# An antibody Fv against a TonB family protein

The target was a TonB family energy transducer from Pseudomonadota. Its site centred on a largely hydrophobic loop, the adjoining helix and both ends of the chain.

Target sequence: MVKIQIRLLVGLDGQVESVEILNNKIPDLGFKEEAVKAIKKMTFKPIIYQGQNIKMYFKKTVIFQY

Starting Fv: VH: QVQLVQSGAEVKKPGSSVKVSCKASGGALVRGPLSWVRQAPGQGLEWMGWIVSFLGKKNYAQKFQGRVIITADESSNTAYMELNSLKSEDTAVYYCAKWGLDPVSDDDDNFIAAFDIWGQGTMVTVSS VL: DIVLTQTPLSLPVSLGDQASISCRSSQSLLDSDGDDFLHWYLQKPGQSPKLLIYKVSNRYSGVPDRFSGSGSGTDFTLKISRVEAEDLGVYFCSQWDSSGRVTFGAGTKLELK

Here is the predicted structure of the unmutated complex.
């Protein structure tokens, strides 16, 4: 089991605008790339605060079982 | 008991190809990270490449790019290394090896990134 | 590719001696996360290599505490505090670079005087 911890930025339209890997103690065997691809395919409802769309950071964990 | 069991020794002519198998058992799966490493007689270790078949990812050492093909058959839990256009310099013991996580750590940061399980080796002799 | 240079290539010892093996990298092994992916293996005659130390200083399961690893960046050391007969063989350092490529040192043969 490999766990990739990610911080993502959800933009004004609910799309993922950026992805940052938080736990980088894994050599580049493709897990990081596949985690980023999976996160970038996600969409969110626009986040509304005081009547206006805002951007917000979220944390997610992507798990690979093999 | 986790094991990697390789196919038997082979004698090949220059210009031919060899395909060495590596069967995992005891809970190990070839779909996870797996590497091939060779050792010429009396010499050191030489990494050839790795596969992570469940991600569809491979990486080959530059020296072997274009001559080596590493594959995995998840249904038989068997990995393969094929080396083409054999030369006498390819005479070596060929190892498959897997890497894993530190078994005593509960943290997400416990990745070993080292070969902790090795096959018994397959001698390939290329004679002209 | 990253080159690992081991010294000495041959290390004659008496049982009970301390032993020290050096591995020097052509480039710093610190990745963007501050980790060194530098490992040590022992290969006994007629056997496959076996993992001793991973990520510079972590002893693999079942490895006696007389083995220790140290170093950072480009200079790494494996030490054996009291050599026993079962410790004889060839020691290899190895590294994983940020691109997932692997290299090995040429090996150090630990042998009786």

Numbering runs sequentially along each chain, and binder residues are labelled heavy or light. Initially, heavy CDR1 and CDR2 covered target L29, F31, F64 and Y66, while heavy CDR3 and light CDR1 met the loop around target K25, I26 and P27. All structures and binding effects were computed rather than measured, and may be mistaken. Each mutant was compared with the parent sequence, the best design at that point.

## Heavy V52→I + heavy L55→F + light G100→N

The predicted effect of these mutations was weaker binding. Heavy V52 had rested on target L29 and heavy L55 on target F31, E34 and F64, while light G100 grazed target D28. Larger side chains may have crowded this surface, but the mutant could not be placed reliably.

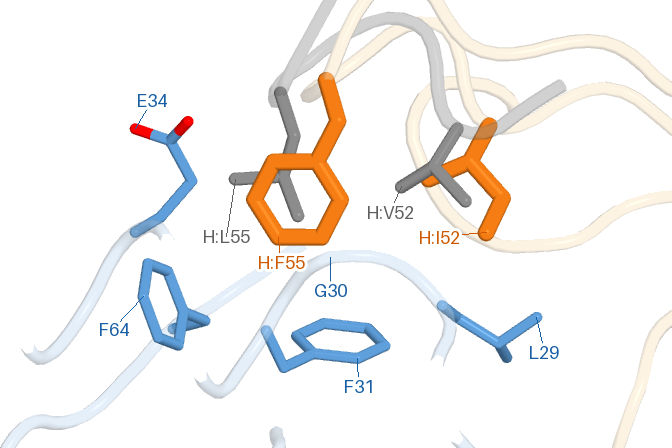
Heavy L55→F and V52→I (old side chains gray, new orange) beside target L29, F31, E34 and F64 (blue). In every panel, a dashed line is a polar contact in that particular model; the text counts only contacts that most of the models share.

## Heavy L55→F + light D33→T

Carrying this pair, the Fv was predicted to bind about as before, and the parent sequence stayed. Light D33 had hydrogen-bonded to the target K25 backbone and paired with target K32. No dependable structure emerged, but that charge seemed dispensable and heavy F55 tolerable, unless their effects cancelled.

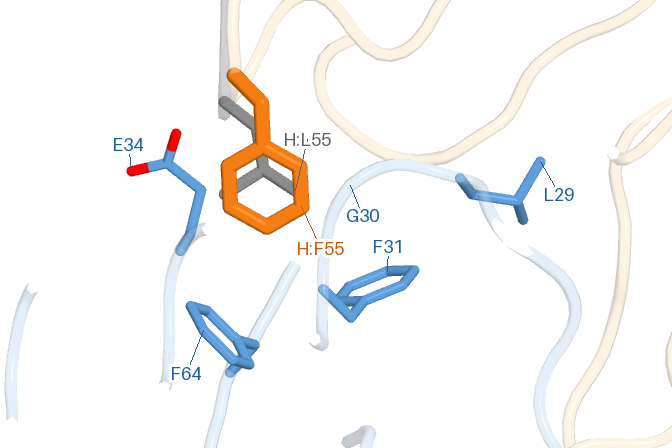
Heavy L55→F beside target F31, E34 and F64.

## Heavy K57→V + heavy D109→S

With these mutations, predicted binding weakened. Heavy K57 had formed salt bridges with target E33 and E34, and heavy D109 had lain against target K25. Losing complementary charges was a plausible cause, though the new geometry was uncertain.

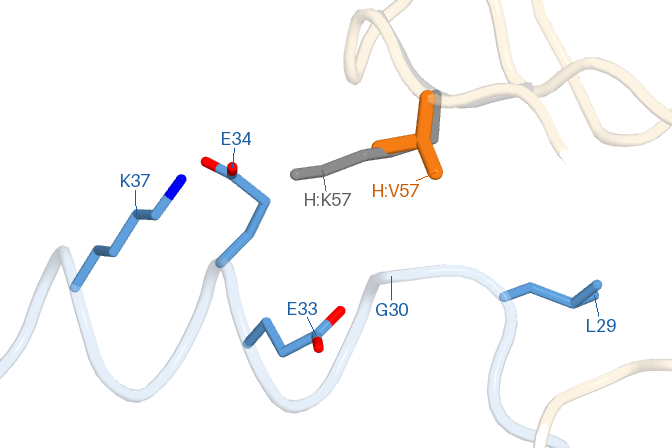
Heavy K57→V near target E33, E34 and K37.

## Heavy F111→Y + light W96→F

The predicted effect was stronger binding, and both mutations were carried forward. Heavy Y111 kept the packing on target V2 and I26, gave up P27, and gained a hydrogen bond to the target K3 backbone, presumably through its hydroxyl. Light F96 reached target P27, D28 and L29, where tryptophan had met only L29. Heavy L101 also settled against target V2 and P27. Either mutation could have supplied the gain.

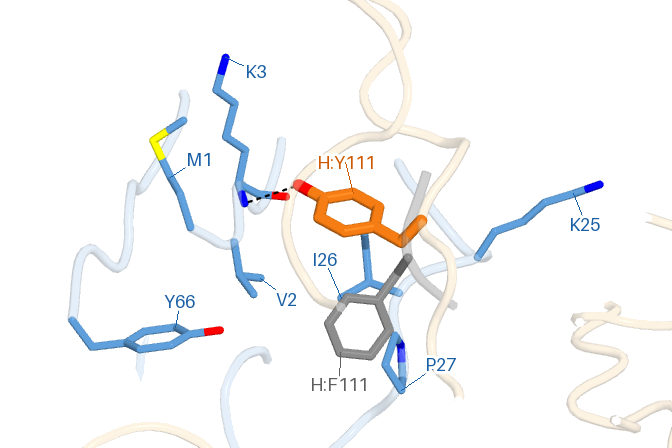
Heavy F111→Y among target V2, K3, I26 and P27.

## Heavy K57→T + heavy D108→Q + light D35→Q

This mutant was expected to bind less readily. Heavy D108 had contacted target K3 and Q5, while light D35 only brushed target N24 and K25. The new contacts were unclear, but threonine could not replace the salt bridges of heavy K57, again suggesting that the acidic helix favored a positive partner.

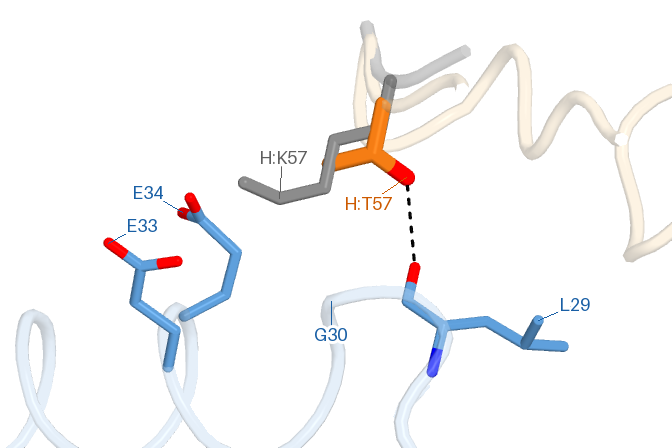
Heavy K57→T near target G30, E33 and E34.

## Heavy L55→F + heavy Y111→F + light F96→W

With these mutations, two of them reversions, modelled binding weakened. Heavy F111 lacked the bond to target K3, and light W96 lost packing against target D28, although light S98 gained a backbone bond there. Heavy F55 added target G30, but neighbouring heavy F54 left target F31 and Y66. Undoing the earlier gain may have been enough to explain the decline.

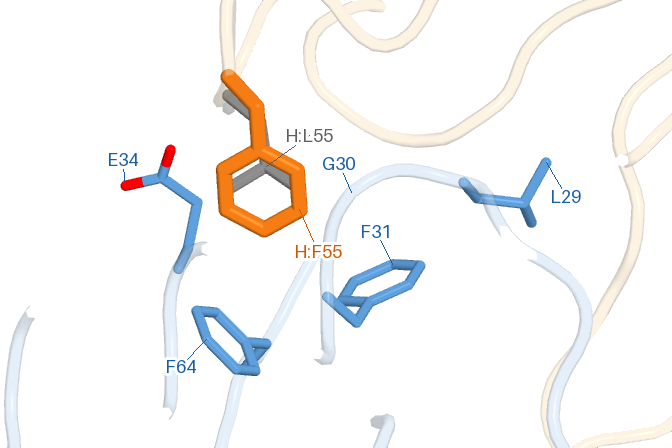
Heavy L55→F beside target G30, F31, E34 and F64.

## Heavy P33→I + heavy F54→I + heavy D109→Q

Binding was predicted to become weaker. Heavy I33 lost proline's contact with target Y66, and heavy I54 lost phenylalanine's with target F64. Heavy Q109 gained a hydrogen bond to target Q5, which apparently did not offset the thinner coverage of the aromatic patch.

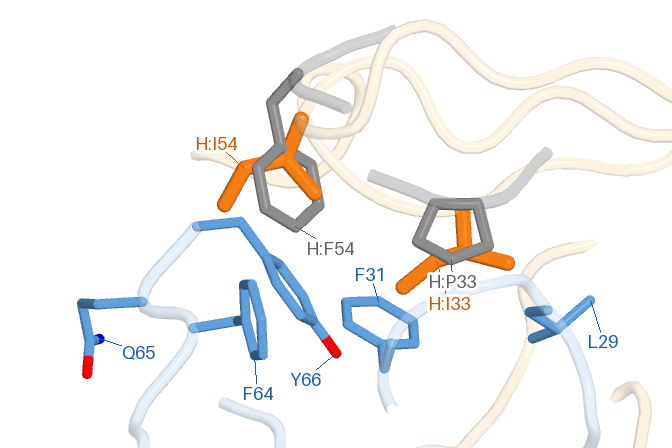
Heavy F54→I and P33→I against target L29, F31, F64 and Y66.

## Heavy Y111→S + light D33→Y + light F37→A

So altered, the Fv was predicted to bind less readily. The rings of heavy Y111 and light F37 had both met target I26, and light D33 had touched target N24. Removing two rings probably left the loop poorly supported, though no trustworthy model showed this.

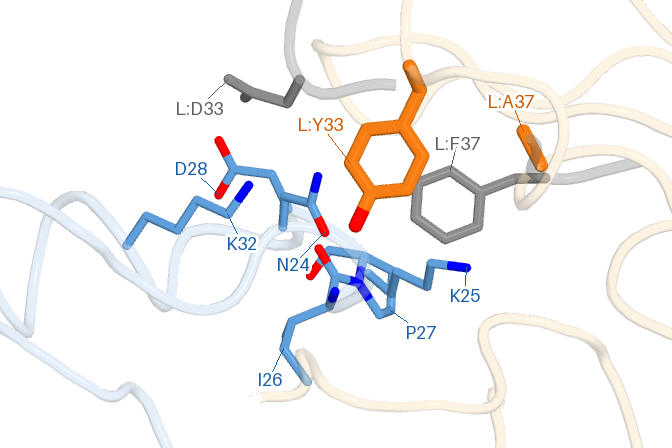
Light D33→Y and F37→A, laid onto the parent sequence's pose, near target N24, K25, I26 and P27.

## Heavy L101→E + light D35→P + light K55→R

With this set, computed binding weakened. Heavy L101 had nestled against target V2, P27 and F31, whereas glutamate only skimmed target M1 and V2. Light P35 leaned on target K25, and light R55 made no lasting contact. Placing a charge against a hydrophobic surface was the most plausible cost.

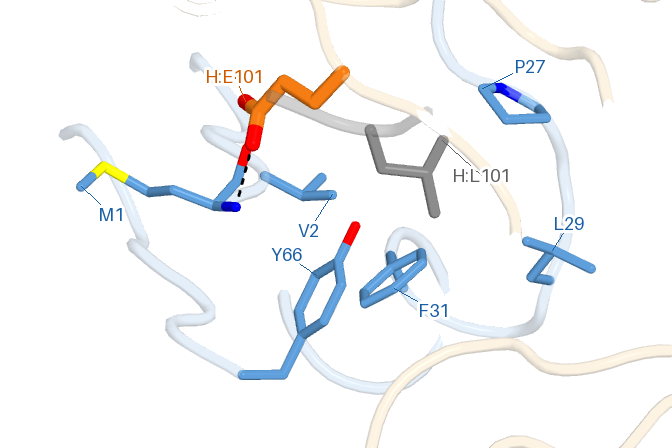
Heavy L101→E near target M1, V2, P27 and F31.

## Heavy P33→A + heavy L55→Y + heavy Y111→G

The expected effect was much weaker binding. Heavy P33 had covered target L29, F31 and Y66, and heavy Y111 had engaged target V2, K3 and I26. Shrinking both while placing a larger, more polar group at heavy 55 probably disrupted packing widely, although the bound arrangement remained unresolved.

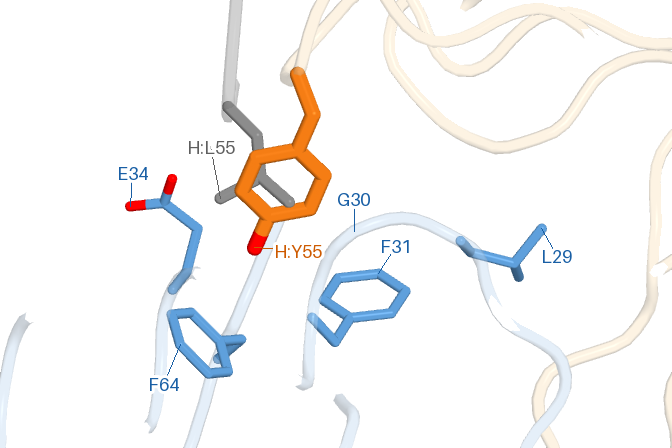
Heavy L55→Y beside target F31, E34 and F64.

## Heavy L55→P + light F37→V

This mutant was predicted to bind far less readily and had no convincing pose. Proline may have distorted heavy CDR2 where leucine had met target F31 and F64. Valine lacked the reach of light F37, which had spanned target K25, I26 and P27.

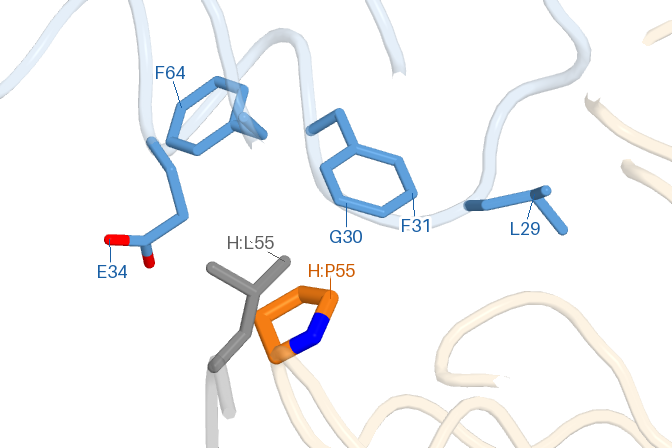
Heavy L55→P beside target F31, E34 and F64.

## Heavy L55→E + heavy D109→N

With this pair, predicted binding weakened sharply. Heavy D109 had scarcely reached target N23 and K25, so suspicion fell on heavy E55, which would put a negative charge beside target E34 and two phenylalanines. No reliable structure was available to check this.

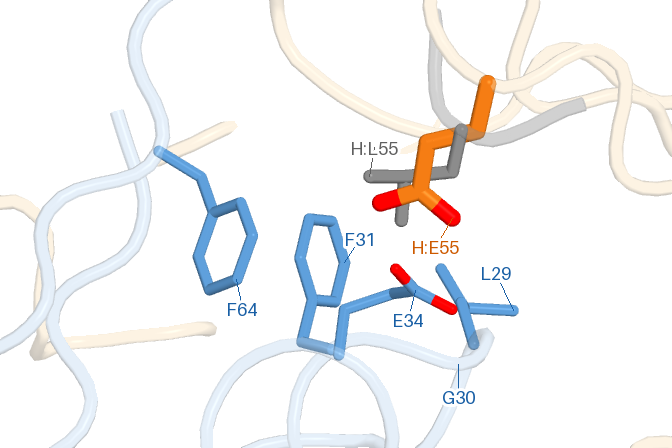
Heavy L55→E, laid onto the parent sequence's pose, beside target F31, E34 and F64.

## Heavy L29→S + heavy F54→I + light D33→N

The computed effect was stronger binding, and this mutant became the parent sequence. The mutated positions kept their partners: heavy S29 grazed target Y66, light N33 met target N24, and heavy I54 this time retained target F31, F64 and Y66.

Elsewhere, heavy V52, L55 and D109 gained target F31, G30 and K25 respectively, while heavy R31 and Y111 lost some packing. The gains at heavy V52 and L55 had also accompanied heavy I54 earlier, so isoleucine may have let CDR2 sit closer, though that had not sufficed then.

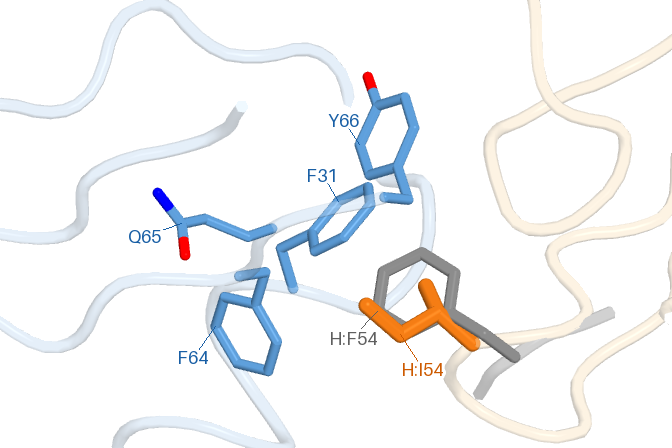
Heavy F54→I against target F31, F64 and Y66.

## Heavy R31→L + light N33→Q

The Fv was expected to bind much as before, and neither mutation was kept. Heavy L31 lost arginine's hydrogen bond to the target Q65 backbone, while light Q33 added hydrogen bonding with target N24. These changes may have balanced.

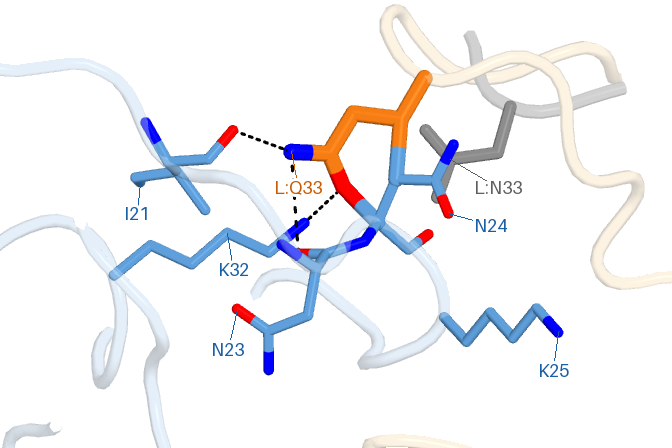
Light N33→Q near target N23, N24 and K25.

## Heavy W99→M + light D35→N + light D97→S

With these mutations, predicted binding improved, and all three were kept. Light D35 had by then formed a salt bridge with target K25; asparagine traded it for a hydrogen bond to the target N24 backbone while staying against K25. Heavy M99 only brushed target L29, where tryptophan had packed, and heavy S29 closed onto target Y66. Light 97 had no stable target contact before or after. These mixed changes did not fully explain the gain.

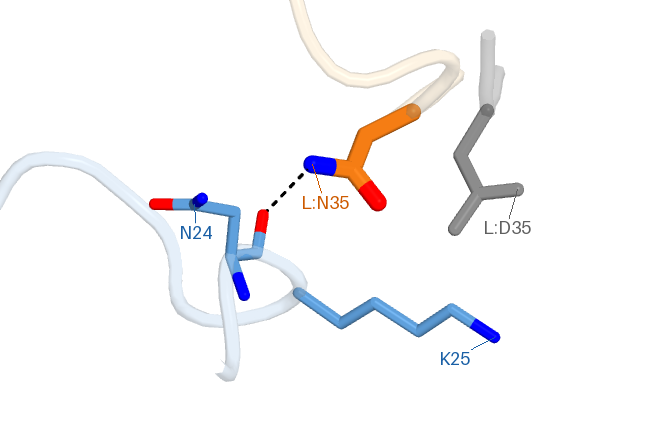
Light D35→N beside target N24 and K25.

## Heavy D108→E + heavy D109→H + light G100→H

The predicted result was weaker binding. Despite keeping its charge, heavy E108 lost aspartate's salt bridge with target K3, suggesting that length mattered. Heavy H109 moved from target K25 to Q5, and light H100 pressed on target D28 as light F96 lost that contact.

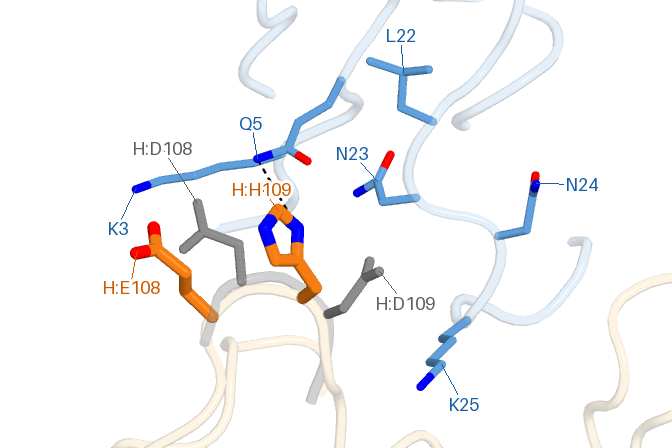
Heavy D109→H and D108→E near target K3, Q5 and K25.

## The resulting design

The best design combined heavy L29→S + F54→I + W99→M + F111→Y with light D33→N + D35→N + W96→F + D97→S. Its predicted binding was far better than the starting Fv's, with moderate confidence in the modelled interface.

Final Fv: VH: QVQLVQSGAEVKKPGSSVKVSCKASGGASVRGPLSWVRQAPGQGLEWMGWIVSILGKKNYAQKFQGRVIITADESSNTAYMELNSLKSEDTAVYYCAKMGLDPVSDDDDNYIAAFDIWGQGTMVTVSS VL: DIVLTQTPLSLPVSLGDQASISCRSSQSLLDSNGNDFLHWYLQKPGQSPKLLIYKVSNRYSGVPDRFSGSGSGTDFTLKISRVEAEDLGVYFCSQFSSSGRVTFGAGTKLELK

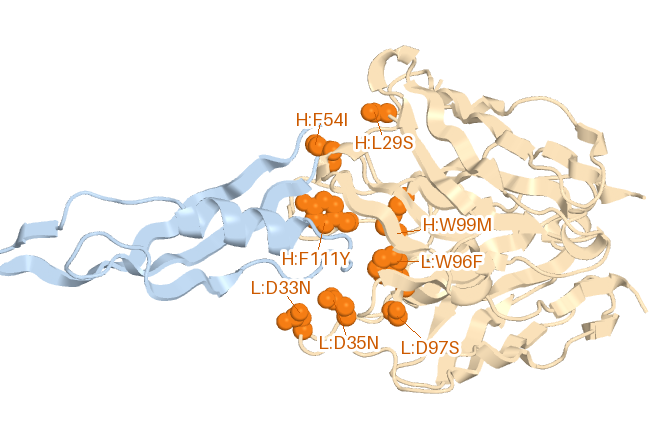
The final complex, with the target pale blue, the binder pale orange and side chains differing from the start as orange spheres.

## What the predictions favored

Because mutations came in groups, preferences at single positions remained inferences. Over target L29, F31, F64 and Y66, the predictions favored a hydrophobic surface of heavy P33, W50, V52, I54 and L55. Around target I26 and P27, they favored heavy L101 and rings at heavy 111, light 37 and light 96, with heavy Y111 also bonding to the target K3 backbone.

At the rim, they favored positive heavy K57 facing target E33 and E34, short acidic heavy D108 facing target K3, and neutral amides at light 33 and 35 beside target N24. They disfavored combinations that put glutamate at heavy 55 or 101, placed proline or tyrosine at heavy 55, replaced heavy P33 or K57, or removed the rings at heavy 111 or light 37.